# Nanobody replacements against a phage tail assembly protein

The target was a phage tail assembly protein from Neisseriales.

Target sequence: MSQNQKSAGLVEVKLSGGRVARVLPFKGIHIRLARRMQVEAGHDFLFALIAQTTTIDGNGIVPEDLDEMAGSDVVKLQQAVEGN

Starting nanobody, numbered sequentially along the chain: EVQLVESGGRLVRTGGSLRLSCAASGYTFNDLNSGWFRQAPGKEREVVAAIIAGGDDAWYADSVKGRFTISRDNAKNTVYLQMNSLKPEDTAVYYCARGVFDPSAAPGHYFQWYWGQGTQVTVSS

Computed backbone of the complex, before any changes:
């Protein structure tokens, strides 16, 4: 089977510098809380959702960590979360 | 202050079983996500099992599916990892992680992952 398929519900994303992000499976509650973070704290919605669902090299992140990442890496994470 | 304390890691033989515990203090049990990660020597830390959104829904890495079971006891504010049919490849430091949403926290800190210090599991041949 020739494909880039990952385990069901988890998405692995290769980032620059050899880092690996893993987007955990998530539910509607994570989406609702991301909107709450946006409305109440001014976070970007997608960054808030990425932070709740994603580890990089096995480490947690906060939305502000994405501000310092290469734009191409952030686009990959956004696509992974939106497709998950 | 939120503190997570793992316990239960030890040396076991191939085929053995072990139960890890992760007790939390400094907050009432209110995890958005609960999980176990592991890091073997020379490798990145990887997610092994997770309870997503506080329910019965559990996710497992393919390498441990059918052998490991994550569970949660809300009364004890404790998350467990039952590990059966252990293999030398399971040797690692195991970390408890909890993703916590706190709407009373300062802006930018509403969601954070908290991590324990790790507990060593060694599986001998």
């Amino acid at each position: 089977m020739s494909q880039n398929q990952k385990s069901a519900g988890l998405v692995e994303v290769k980032l620059s510098g050899g880092r690996v992000a893993r987007v955990l499976p998530f539910k509607g509650i994570h989406i609702r809380l991301a909107r709450r973070m946006q409305v109440e704290a001014g976070h970007d919605f997608l960054f808030a959702l990425i932070a709740q669902t994603t580890t990089i090299d096995g480490n947690g992140i906060v939305p502000e960590d994405l501000d310092e990442m290469a734009g191409s890496d952030v686009v990959k994470l956004q696509q992974a979360v939106e497709g998950n | 202050e939120v503190q997570l304390v793992e316990s239960g890691g030890r040396l076991v033989r191939t085929g053995g079983s072990l139960r890890l515990s992760c007790a939390a203090s400094g907050y009432t049990f209110n995890d958005l996500n609960s999980g176990w990660f592991r890091q073997a020597p020379g490798k990145e830390r990887e997610v092994v099992a997770a309870i997503i959104a506080g329910g019965d829904d559990a996710w497992y890495a393919d390498s441990v599916k059918g052998r490991f079971t994550i569970s949660r006891d809300n009364a004890k504010n404790t998350v467990y990892l039952q590990m059966n049919s252990l293999k030398p490849e399971d040797t690692a430091v195991y970390y408890c992680a909890r993703g916590v949403f706190d709407p009373s926290a300062a802006p930018g800190h509403y969601f954070q992952w908290y991590w324990g210090q790790g507990t060593q599991v060694t599986v001998s041949s």

All structures and binding effects described here were predicted by computation, not measured.

## Trial 1: Y110W

In the binder's CDR3 loop, Y110 rested against target M37, E40 and A41. Y110W was predicted to strengthen binding, and this variant became the incumbent. Tryptophan kept those contacts and also reached target R36, probably because its broader ring covered more of the helix.

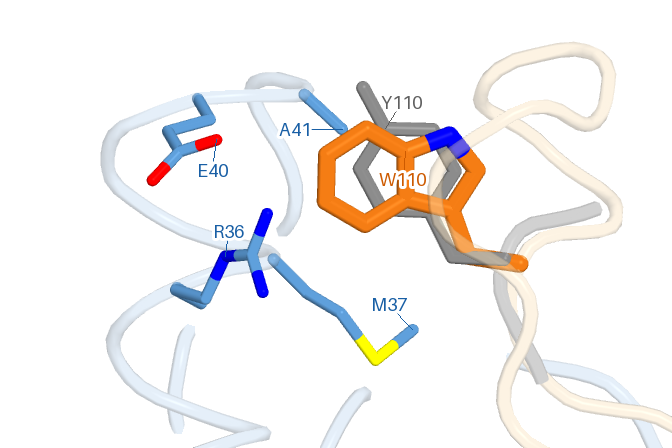
Y110W beside target R36, M37, E40 and A41, with the old side chain gray, the new one orange and target residues blue. Here and below, any dashes link polar atoms that lie close in one sampled model; the text follows the consensus of the predictions, so the two can differ.

## Trial 2: G108S

G108S added a side chain where CDR3 only grazed target H43, V62 and E64. The replacement was expected to help and was carried forward. Serine formed a hydrogen bond to target E64, a likely source of the gain.

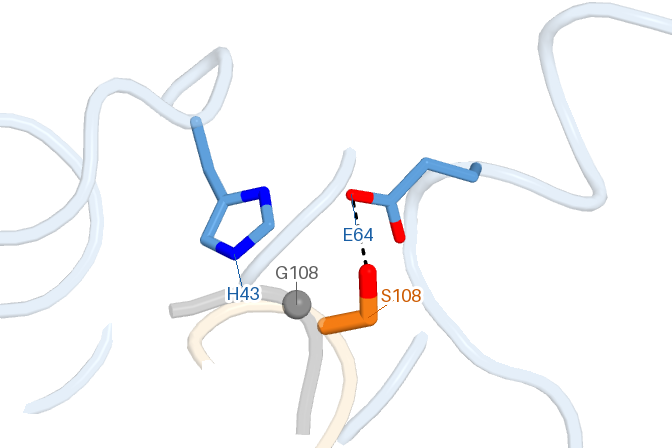
G108S with target H43 and E64.

## Trial 3: F101Y

F101Y added a hydroxyl to a CDR3 ring that lay against target L33, R36 and M37. It was predicted to destabilize the complex severely. Both this position and binder P103 lost contact with target R36, and binder S108 lost its hydrogen bond. The site may have had no good place for a polar ring tip.

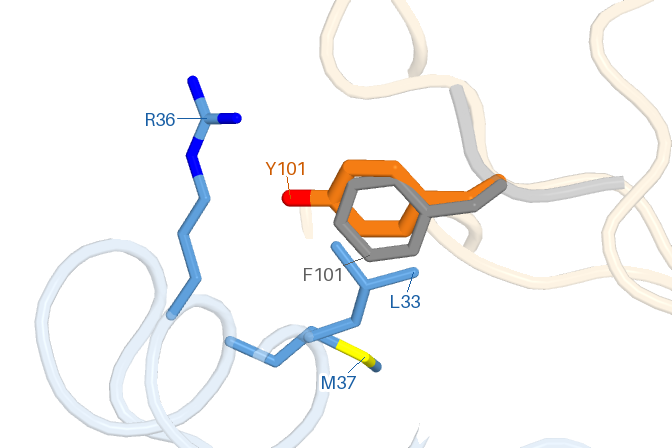
F101Y with target L33, R36 and M37.

## Trial 4: A53W

A53W enlarged a CDR2 residue that touched target K27. The predicted effect was neutral, so alanine stayed. Tryptophan met target I29 and its backbone hydrogen-bonded to target K27; the contacts did not explain why this brought no gain.

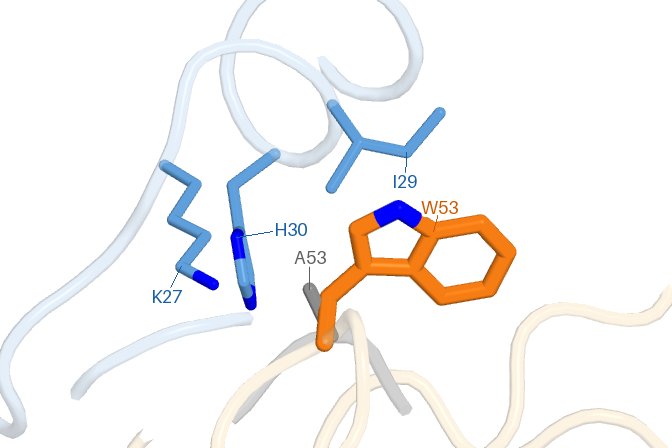
A53W with target K27, I29 and H30.

## Trial 5: N33G

In CDR1, N33 hydrogen-bonded to target H30 and the backbone of target Q52. N33G was predicted to weaken binding greatly, and the variant could not be placed reliably on the target. Removing the amide presumably cost both bonds, and glycine may also have loosened the loop.

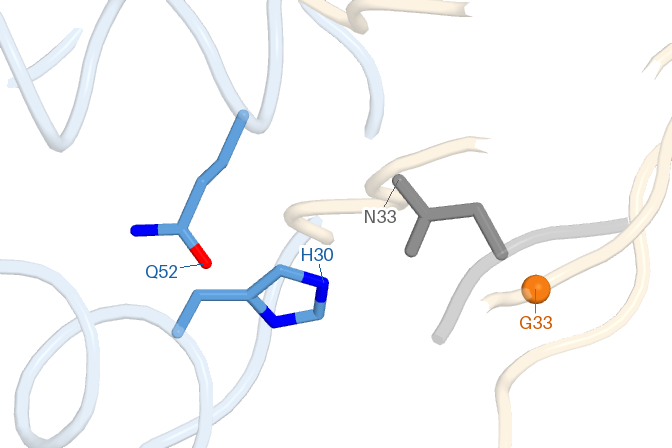
N33G laid onto the incumbent's pose, with target H30 and Q52.

## Trial 6: F101H

F101H put a smaller, more polar ring where phenylalanine met target L33, R36 and M37. It was expected to hurt. Histidine retained only target L33, and binder L32 and P103 also lost contacts along that helix. Reduced nonpolar coverage apparently outweighed new contacts made by binder W59 and H109.

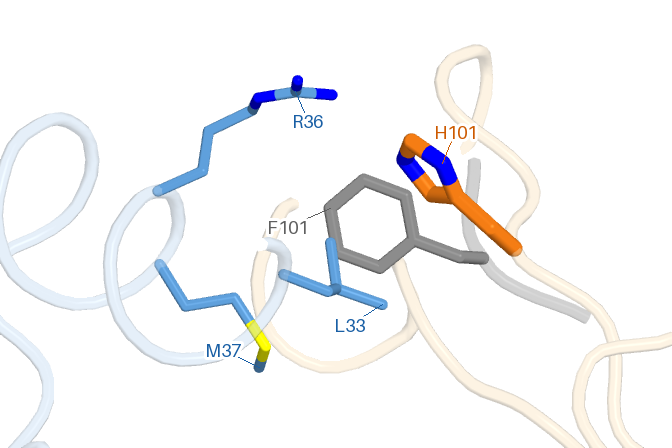
F101H with target L33, R36 and M37.

## Trial 7: I52S

The incumbent's I52, in CDR2, leaned on target L24. I52S was predicted to be strongly deleterious, and no dependable binding arrangement emerged. A short, polar serine probably could not replace isoleucine's hydrophobic contact with this target loop.

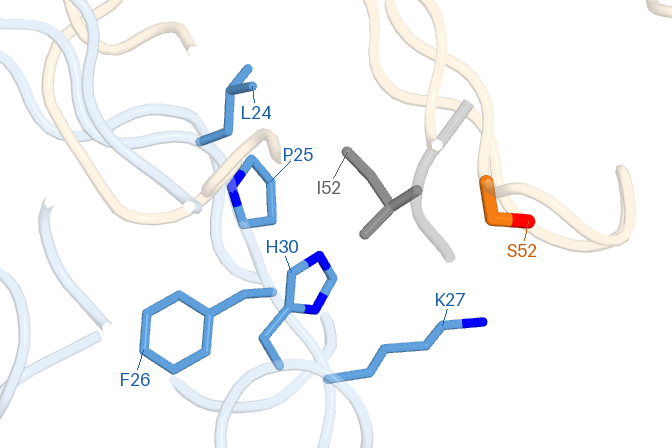
I52S laid onto the incumbent's pose, with target L24, P25, F26, K27 and H30.

## Trial 8: N33R

N33R substituted a long, charged side chain for the amide bonded to target H30 and Q52. Binding was predicted to diminish sharply. Arginine touched target L24 and hydrogen-bonded to target H30 and the P25 backbone, but the Q52 bond disappeared, as did binder S108's bond. Partly burying a charge may have cost more than the new contacts returned.

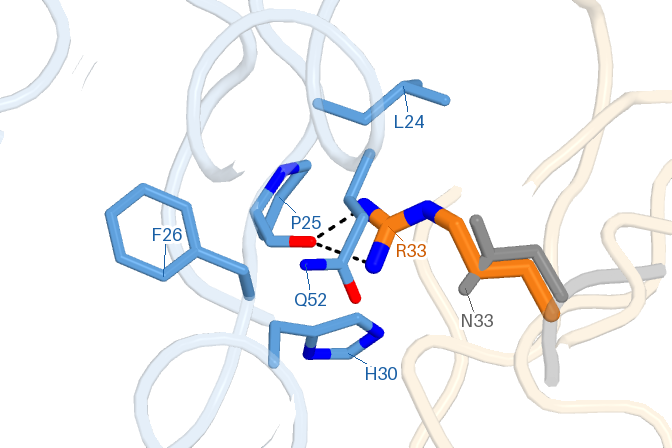
N33R with target L24, P25, F26, H30 and Q52.

## Trial 9: W113L

W113L shrank a CDR3 residue that spanned target L24, T55 and G60. It was expected to hurt badly, and the variant's position on the target was uncertain. Leucine is also hydrophobic, which suggested that the reach or flat shape of tryptophan mattered.

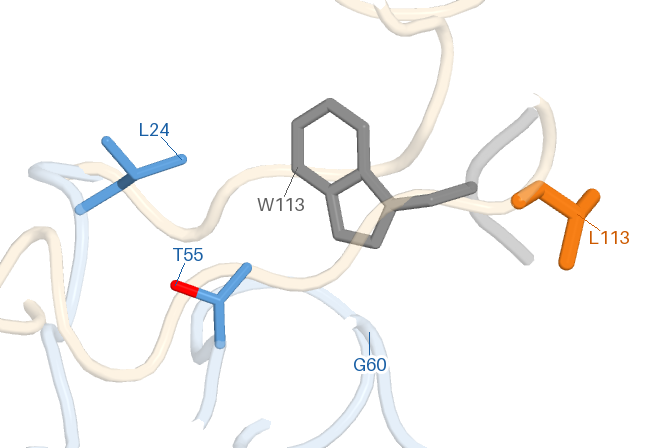
W113L laid onto the incumbent's pose, with target L24, T55 and G60.

## Trial 10: F101W

F101W enlarged the ring facing target L33, R36 and M37. It was predicted to weaken binding. Tryptophan kept the same partners, but binder P103 no longer touched target R36, so the extra bulk may have disturbed the loop's fit.

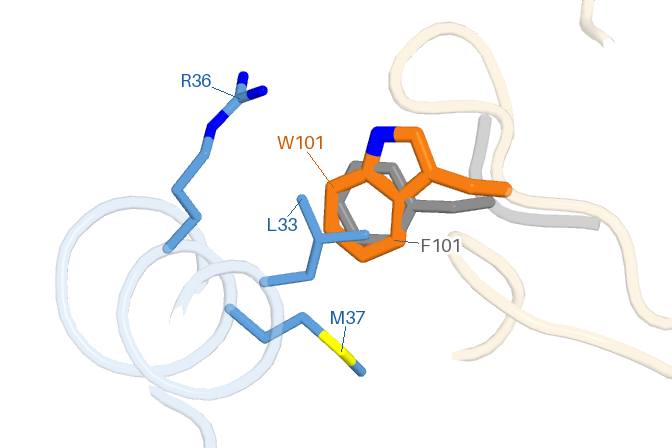
F101W with target L33, R36 and M37.

## Trial 11: F101V

F101V traded the same ring, lying across target L33, R36 and M37, for a short, branched side chain. The replacement was predicted to be highly deleterious. Valine reached only target L33, and binder S108 lost its bond to target E64. Although nonpolar, valine was probably too small to cover the patch.

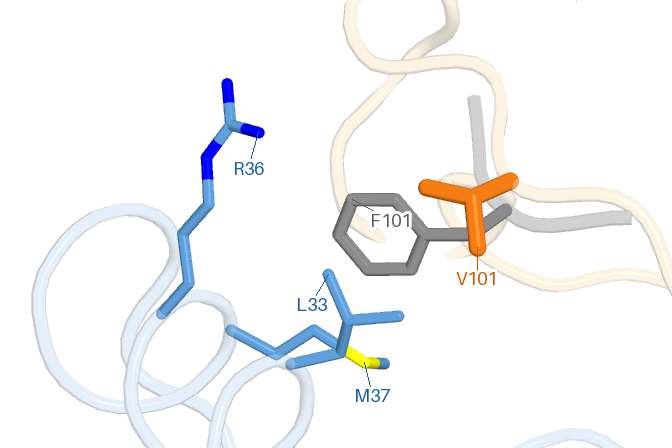
F101V with target L33, R36 and M37.

## Trial 12: W110R

W110R placed a positive charge where tryptophan covered target R36, M37, E40 and A41. It was predicted to destabilize the complex greatly, leaving no trustworthy bound model. Lost ring packing, perhaps compounded by repulsion from target R36, likely outweighed any attraction to target E40.

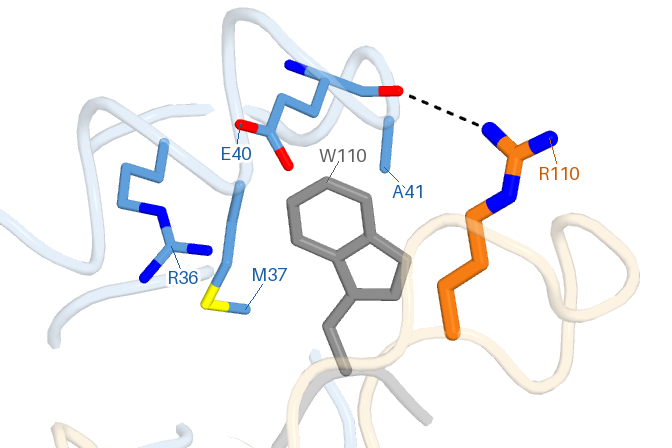
W110R laid onto the incumbent's pose, with target R36, M37, E40 and A41.

## Trial 13: N33Y

N33Y introduced an aromatic ring where asparagine bonded to target H30 and the Q52 backbone. It was predicted to boost binding and joined Y110W/G108S in the incumbent. Tyrosine nestled against target L24, H30 and T53 while hydrogen-bonding to H30 and the P25 backbone. Binder L32, I52 and H109 also gained contacts. Combining packing with hydrogen bonds, without arginine's charge, probably suited this site.

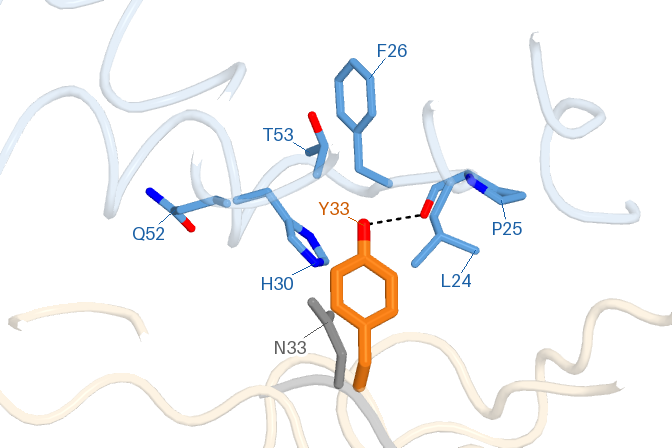
N33Y with target L24, P25, H30, Q52 and T53.

## Trial 14: W110E

W110E put a negative charge in place of the ring on target R36, M37, E40 and A41. It was predicted to diminish binding. Glutamate touched only target M37 and formed no salt bridge with R36, while binder P107 and H109 lost contacts. The helix seemed to favor broad coverage over either charge.

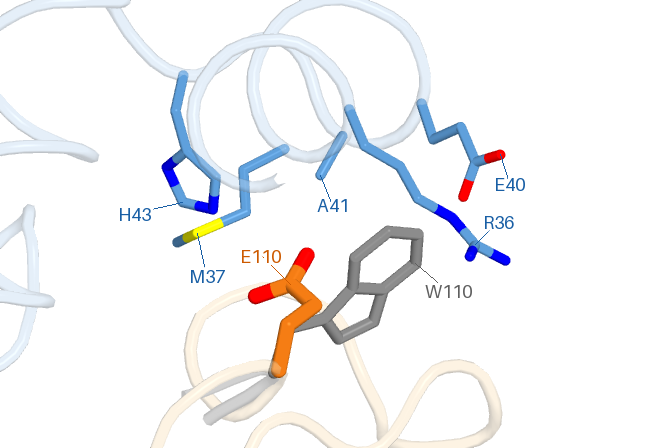
W110E with target R36, M37, E40, A41 and H43.

## Trial 15: Y33W

Binder Y33 contacted target L24, H30 and T53, with hydrogen bonds to H30 and the P25 backbone. Y33W was expected to hurt. Tryptophan lay against target L24, P25, F26 and H30 and bonded to the Q52 backbone, but gave up tyrosine's hydrogen bonds and T53 contact. A well-placed hydroxyl may have been worth more than a larger ring.

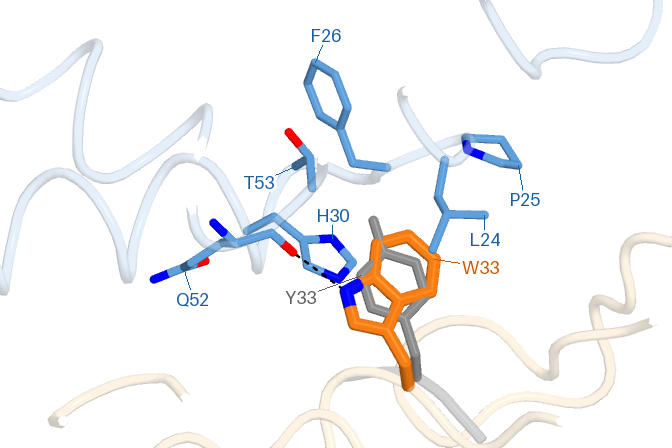
Y33W with target L24, P25, F26, H30, Q52 and T53.

## Trial 16: A53G

A53G removed a methyl group that now only brushed target K27 and I29. It was predicted to be neutral, and the incumbent stood. Glycine made only glancing contact with target H30. Together with A53W, this suggested that the side chain here contributed little.

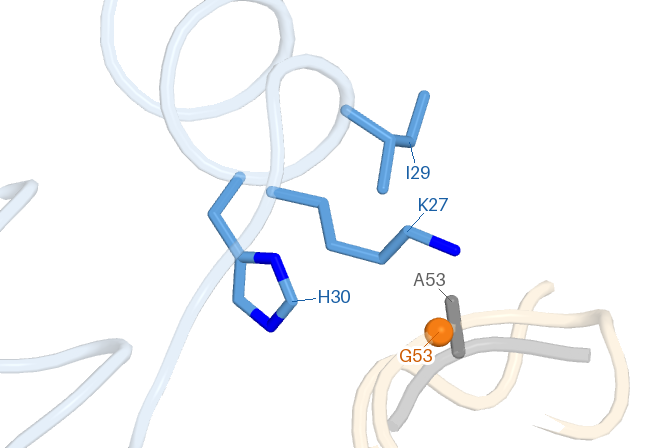
A53G with target K27, I29 and H30.

## Trial 17: L32V

In CDR1, L32 sat against target I29, H30 and L33, its backbone bonded to H30. L32V was predicted to weaken binding. Valine kept the H30 interactions but lost the others, and binder Y33 lost its bond to target H30. Leucine's extra length was probably needed to reach along the helix.

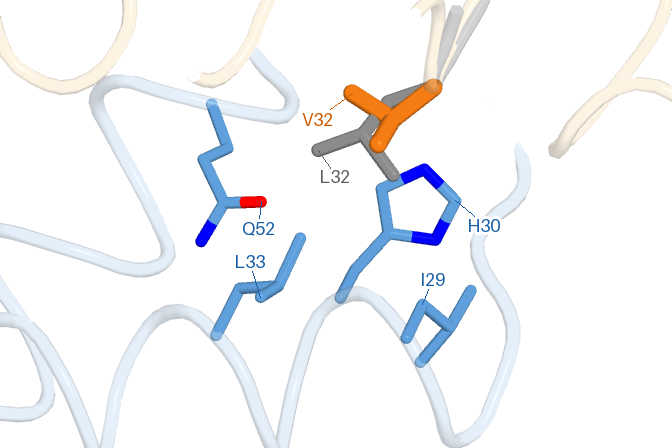
L32V with target I29, H30, L33 and Q52.

## What the target wants from a binder

The best design carried N33Y/G108S/Y110W and was predicted to bind far more strongly than the start.

Final sequence: EVQLVESGGRLVRTGGSLRLSCAASGYTFNDLYSGWFRQAPGKEREVVAAIIAGGDDAWYADSVKGRFTISRDNAKNTVYLQMNSLKPEDTAVYYCARGVFDPSAAPSHWFQWYWGQGTQVTVSS

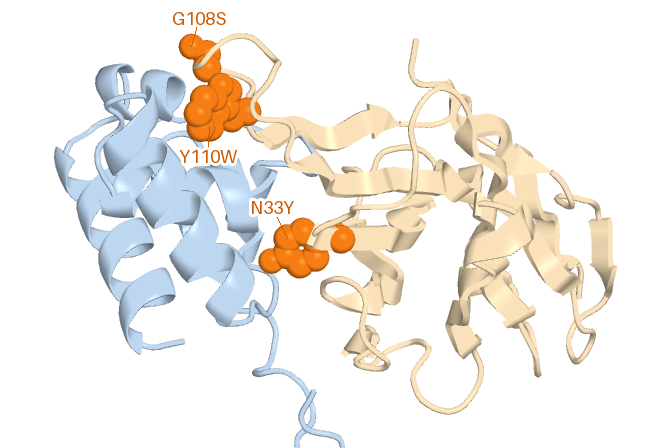
The final complex, with the target pale blue, the binder pale orange and side chains that differ from the start as orange spheres.

The predictions favored well-fitted nonpolar side chains along the target's helical surface from I29 to A41: leucine at binder position 32, phenylalanine at 101 and tryptophan at 110. Around target L24 and P25, they favored isoleucine at binder position 52, tryptophan at 113 and tyrosine at 33, which supplied both packing and hydrogen bonds. Serine at binder position 108 added a bond to target E64. Salt bridges from binder E44 and D57 to target R22 and K27, respectively, were also modelled but never tested.

The predictions argued against charged residues at binder position 110, glycine or arginine at 33, and smaller side chains at 32, 52 or 113. Bulk alone was no remedy, since tryptophan fell short of the incumbent at both 33 and 101. Position 101 tolerated none of the replacements tried, whereas position 53 accepted both glycine and tryptophan without predicted benefit.